Q: The target is the bacterial penicillin-binding protein activator LpoB: MKKSTTLRLGSILSRRLGLAAVVAMTAVACTPSFQGEYADPAKAEIVDDKWNETDARKTAEHMIKGMLEKPWLEGYKSGHRNAKPVVVVMDVENRTDEHLDVKQLTDYIQDELINSGKVRFVNKESRQKILDELKYQQSGAVNKATAKKEGRAIGADFILSGNISSSVHQMDGLKTVNYQTNLTLTSIETQEIEWSTKYEVKKRFKRSGASW

The starting minibinder is: GERFELYEYEEDDDDEPVYILVLPPDVTAADAQNRVFRLDDGRRVVAEVLGEDINSDGERVAIVRFTPYPQ

Co-folded model of the target and the binder:
Amino acid sequence: MKKSTTLRLGSILSRRLGLAAVVAMTAVACTPSFQGEYADPAKAEIVDDKWNETDARKTAEHMIKGMLEKPWLEGYKSGHRNAKPVVVVMDVENRTDEHLDVKQLTDYIQDELINSGKVRFVNKESRQKILDELKYQQSGAVNKATAKKEGRAIGADFILSGNISSSVHQMDGLKTVNYQTNLTLTSIETQEIEWSTKYEVKKRFKRSGASW
Amino acid sequence: GERFELYEYEEDDDDEPVYILVLPPDVTAADAQNRVFRLDDGRRVVAEVLGEDINSDGERVAIVRFTPYPQ
């Protein structure tokens, strides 16, 4: 059993576990160990002013839960004999100055959708084929009315797309970083936006010092 | 005494600040537990270590809460 004082909350726990071995290991046995309790969940997730894995997970959880509770889903089902829509998730676009792992955010979004059981997904080959067809129809090489008339069905019902941006404000030793994730759910058939929202992660830090 | 970089973090929906203490190579998070610190603003406080991690710069940090040190 791991010593609980090194515990980090959520998916951060796997990367923030401290040493908890209490064994007659040689010189390592002199290594200090934690004796404390689990940290406050809201506070244990913050280690610096940068985007991290916890931010990505919380953003995906919040935004997708909110999306699945909106009327677009029941609207689709009522018009399609209660069938689940097929949703294709686009890679989230990084509009920040950081080298963010936007693939990780995209993967958390997909995981939330998959685990909800409320939508359907396609295999990797079909996903790519859908994305290629969308690009072709948007390129101007095919009139959209002609593509629809000729029965060029895209094998998905909705596209979930988005971006992440940031702003930084720093004055008098105070730094505020605001990350904003925007997601948009678009009907492929109608080209209408069915749902769109933003989620904000704000990190405010005050730099100072301590001595002992 | 030894000096540490300290960061105070505040969330909009949380009144109690969390502090992040940057640990030099010879200090562990356990060394900081229940230890008395003097903050730059002159307050003397006792640290409660809530956790530990590595920041984006590769530095070890302790996540701490401070309580006033009794006189």

All structures and outcomes here are computed predictions, not binding measurements. How does the binder fare with L6D/E8Y/E10K?

A: It underperforms in silico. In the parent sequence, these positions in the binder's first strand form backbone hydrogen bonds with target S208, K206 and R204. The candidate cannot be placed reliably, so its contacts are unknown. Putting a charge where L6 rested against target G209 may contribute.

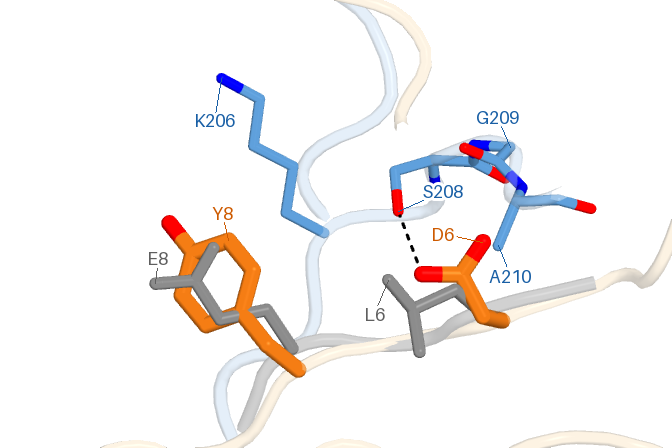
L6D and E8Y near target K206, S208 and G209, with old side chains gray, new ones orange and target residues blue. Each close-up shows one of several predicted models, with close polar atoms joined by dashes; the text counts only contacts that most of the models share.

Q: What about E16N/A32L/R38H?

A: It is predicted to bind about as well, and the parent sequence stays. Binder N16 grazes target K43, and L32 packs against target W212, which alanine only brushed. H38 keeps arginine's backbone bond to target S211, an interaction that needs no particular side chain.

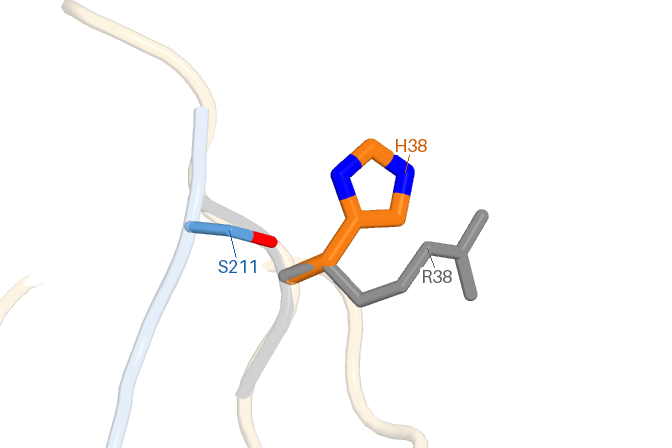
R38H beside target S211, with the old binder overlaid on the new pose.

Q: And E11H/D12N/D53N?

A: This candidate outperforms by a wide margin in silico and becomes the parent sequence. Binder E11 and D12 had little contact; now H11 packs against target V201, and N12 hydrogen-bonds to the backbone of target E200 and K202. N53 trades packing on target V47 for a bond to target A44's backbone. Removing acidic groups may help extend the strand pairing toward target E200, though no single edit can take the credit.

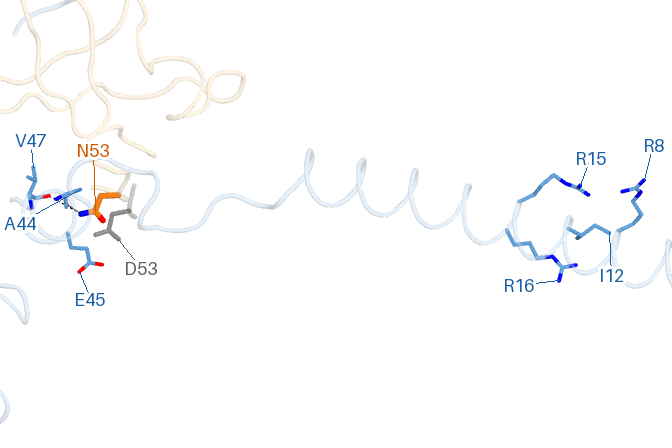
D53N with target residues including A44, E45 and V47.

Q: What does E2R/N12D/N53S do?

A: Predicted binding is worse, so it is dropped. Binder R2 keeps the backbone bond to target W212, but D12 merely rests against target K202, and S53 has no stable contact. Losing the hydrogen bonds of both asparagines is a plausible cause.

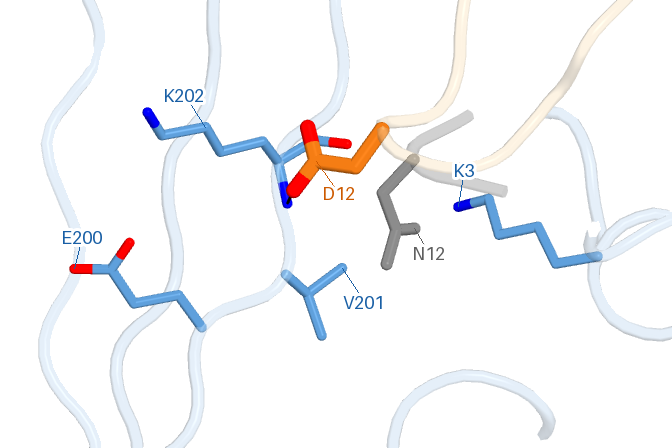
N12D near target E200, V201 and K202, with the old binder overlaid on the new pose.

Q: How about L6P/D14F/R35D?

A: It underperforms in silico, and the pose shifts. Proline lacks an amide hydrogen, so binder P6 cannot pair fully with target S208, although a hydrogen bond remains. F14 exchanges a salt bridge with target K43 for packing on K43, I46 and V47, while D35 stays against target W212 and adds a hydrogen bond. The disturbed strand may outweigh those gains.

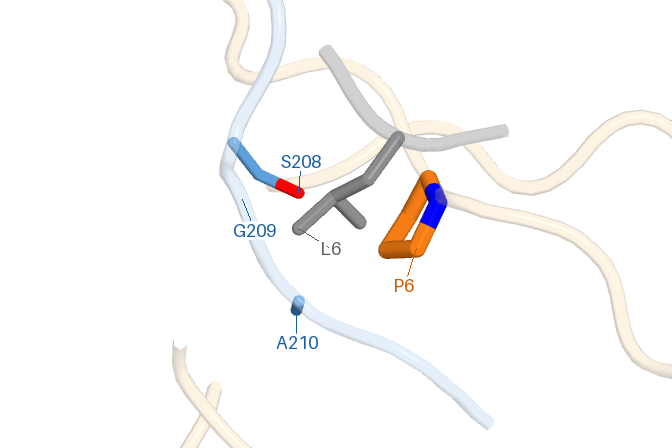
L6P beside target S208, G209 and A210.

Q: What happens with R3I/Y9K/E48F?

A: The candidate is predicted to bind worse. Binder Y9 lay against target V47, K203 and F205; K9 keeps F205 and reaches target I46 instead. F48 loses the contact with target A39, and position 3 remains marginal. Binder H11 and N12 also lose contacts with target residues 200 to 202, suggesting that the aromatic ring helps seat this end of the strand.

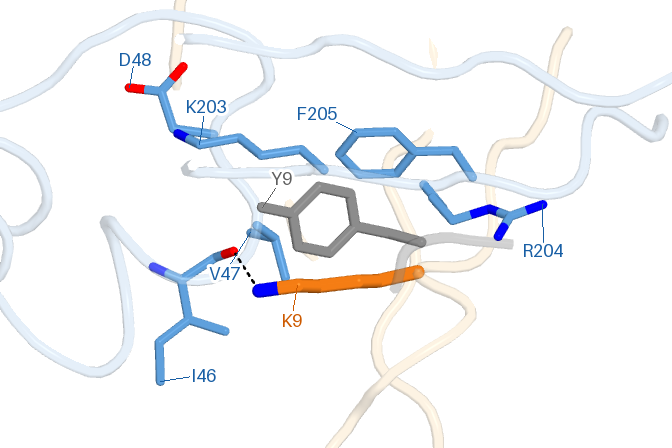
Y9K among target I46, V47, K203 and F205.

Q: And E5D/H11E/N12D?

A: In silico, it underperforms the parent sequence. The shorter binder D5 loses a salt bridge to target R207. E11 leaves target V201 for a salt bridge with target K58, and D12 gives up the bonds to target E200 and K202. Aspartate again looks less suitable than asparagine at 12, though other edits accompany it.

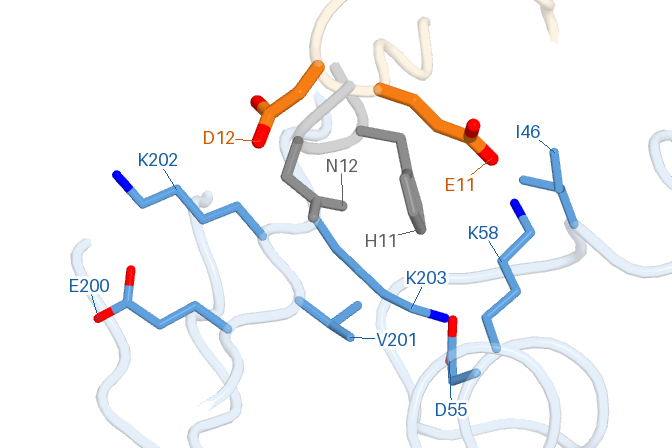
H11E and N12D near target K58, E200, V201 and K202.

Q: How does E2R/F4L/D15P fare?

A: It is predicted to bind far better and becomes the parent sequence. Binder R2 adds packing against target W212 to its backbone bond, and arginine's flat, charged end generally suits an aromatic ring. L4 keeps phenylalanine's contacts with target A210 and W212. P15, like the aspartate before it, has no stable contact, but may stiffen the loop holding binder N12, which engages target V201 and K202 more fully. These contributions cannot be separated.

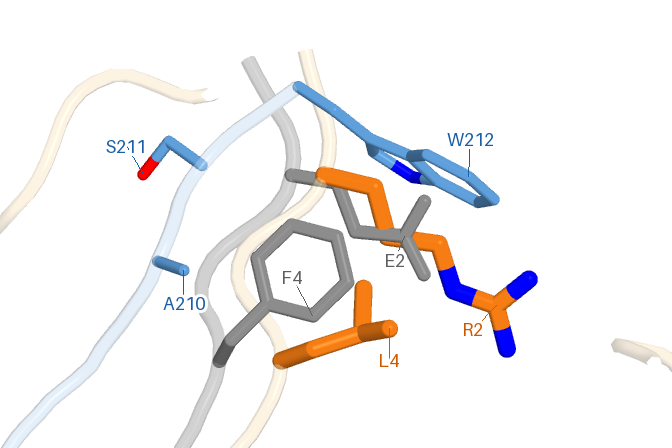
F4L and E2R beside target A210, S211 and W212.

Q: What about E5D/Y7A/A29L?

A: It underperforms heavily in silico. Binder Y7 packed against target F205 and R207, which alanine is too small to cover, and this is probably the main cost. Position 5 makes only glancing contact either way. New packing by L29 on target F34 and Y38 does not compensate.

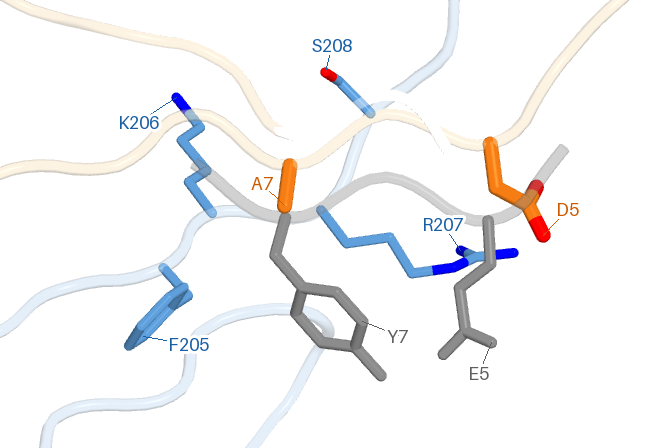
Y7A and E5D along target F205, K206, R207 and S208.

Q: And E10D/A29L/E52Q?

A: Predicted binding is much worse. Binder D10 keeps the backbone bond with target R204 but loses the salt bridge, presumably for lack of reach. Q52 preserves the contacts with target Y38, and L29 again meets target F34 and Y38. As A29L appears in two poor candidates, its bulk could also be a liability.

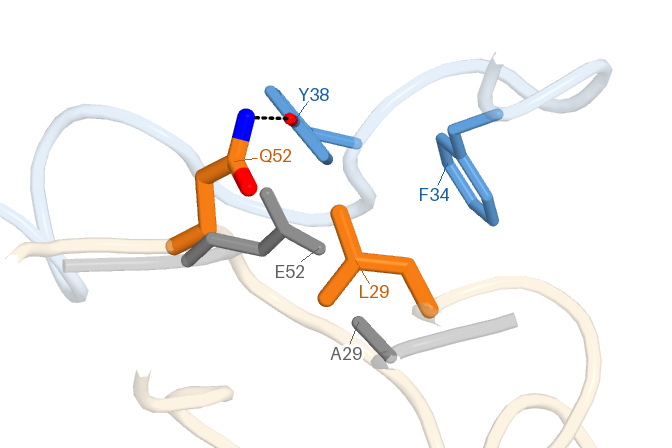
E52Q and A29L near target F34 and Y38.

Q: What comes of L4F/Q33Y/L50E?

A: It underperforms by a large margin in silico. Binder E50 keeps the backbone bonds to target A39 and D40 but loses leucine's packing on D40, perhaps because the two acids repel. F4 makes the same contacts as L4, though nearby binder L6, D31 and L39 lose some packing. Y33 gains a contact with target E37 without rescuing the candidate.

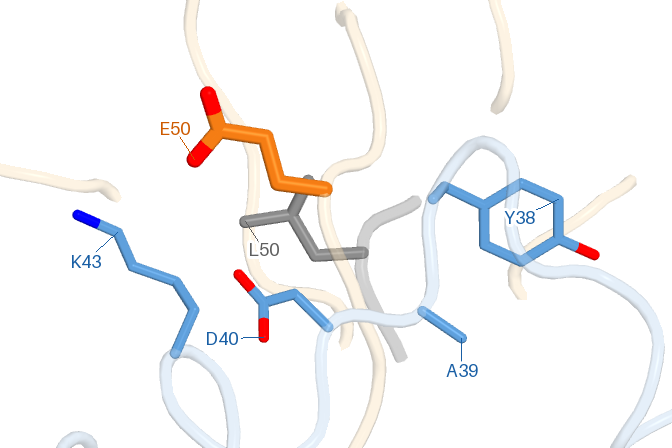
L50E beside target Y38, A39, D40 and K43.

Q: How about R3I/D31G/G51N?

A: This one is predicted to bind far worse, in a shifted pose. Binder G31 has no side chain to continue aspartate's packing on target W212, while I3 stays peripheral. N51 grazes target E45 rather than Y38 and A44. Asparagine may fit poorly where glycine sat, but these light contacts do not settle the cause.

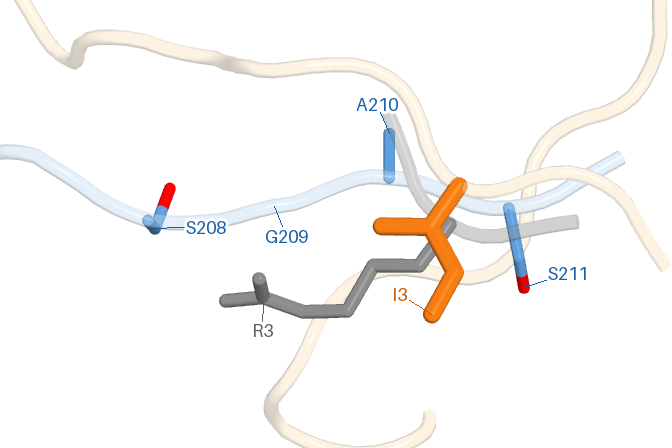
R3I near target S208, G209, A210 and S211.

Q: What does L6N/I20V/L21I do?

A: It markedly underperforms in silico. Binder N6 keeps the strand pairing and adds a bond to target G209's backbone, but loses packing on target A210. The smaller V20 scarcely reaches target V47 and F205, and I21 loses a faint contact with target A210. Nonpolar packing seems to matter more here than an extra hydrogen bond.

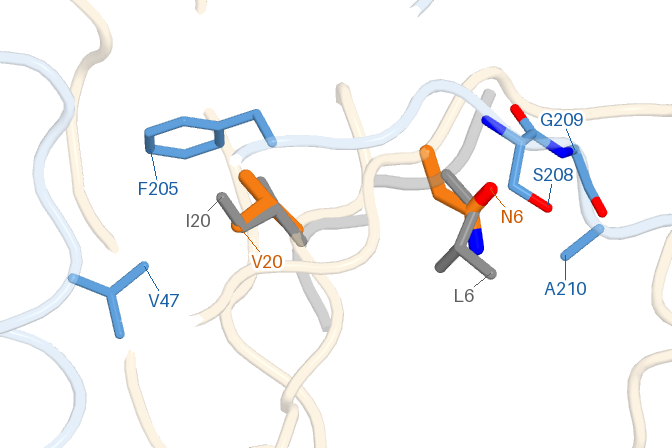
L6N and I20V with target V47, F205, G209 and A210.

Q: And R2V/R35F/F37D?

A: Modelled binding is far worse, and no reliable pose emerges. Binder R2, R35 and F37 all packed against target W212, with F37 also covering target A210. Changing them together, and putting a charge at 37, may dismantle the tryptophan's pocket.

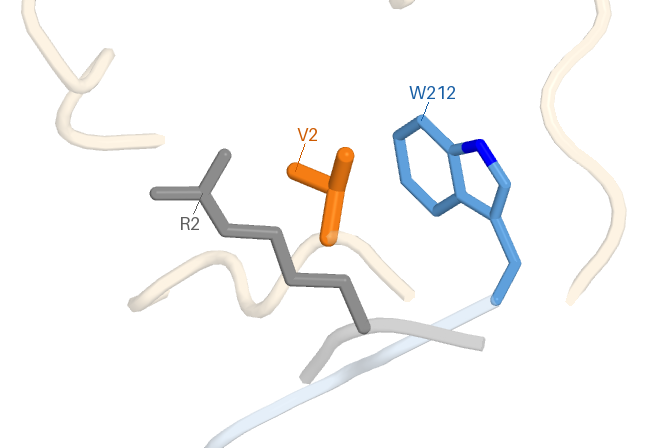
R2V beside target W212.

Q: What happens with E10Y/D13T/I63F?

A: It underperforms in silico and is not kept. Binder Y10 retains the backbone bond to target R204 but replaces the salt bridge with packing. T13 still bonds to target K58 but loses aspartate's contacts with target Y199. F63 touches target V47 but no longer A44. Any of these losses could contribute.

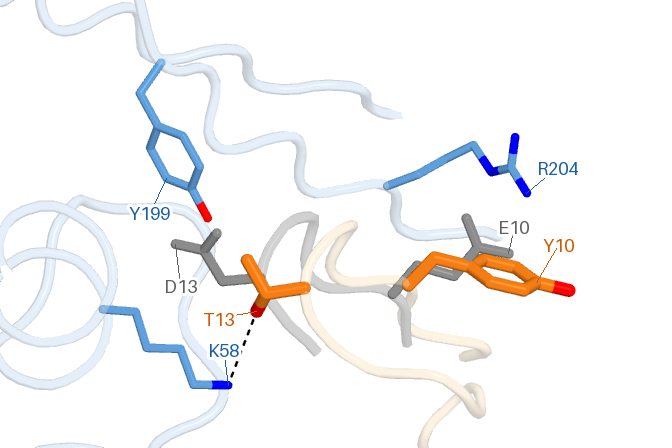
D13T and E10Y near target K58, Y199 and R204, with the old binder overlaid on the new pose.

Q: Which design is best overall?

A: The one carrying E11H/D12N/D53N and E2R/F4L/D15P, predicted to bind far better than the start: GRRLELYEYEHNDDPEPVYILVLPPDVTAADAQNRVFRLDDGRRVVAEVLGENINSDGERVAIVRFTPYPQ

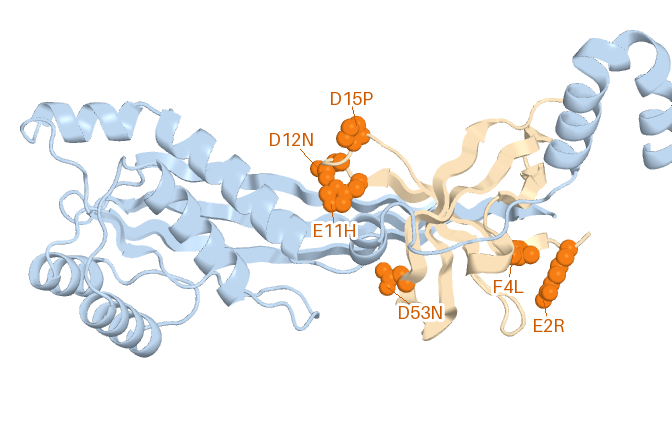
The final complex, with the target pale blue, the binder pale orange and side chains that differ from the start as orange spheres.

Q: What does this target want from a binder?

A: The predictions favor a binder strand and its flanking loops pairing with the target's backbone from K202 to W212. Since the edits came in groups, each side-chain preference is an inference.

Along that stretch, they favor leucine at binder position 6, aromatic rings at 7 and 9 against target F205, and a glutamate at 10 long enough to reach target R204. Histidine at 11 and asparagine at 12 appear to suit the region around target V201 better than acids do.

Target W212 is best surrounded, here by binder R2, L4, V27, D31, R35 and F37. Elsewhere, the predictions favor binder I20 against target V47 and F205, L50 over target D40, and N53 bonding to the backbone of target A44 and V47.

They argue against proline or polar residues at binder position 6, smaller side chains at 7 and 20, and acids at 12, 37 and 50. Preserving these central interactions appears to count for more than adding contacts at the edges.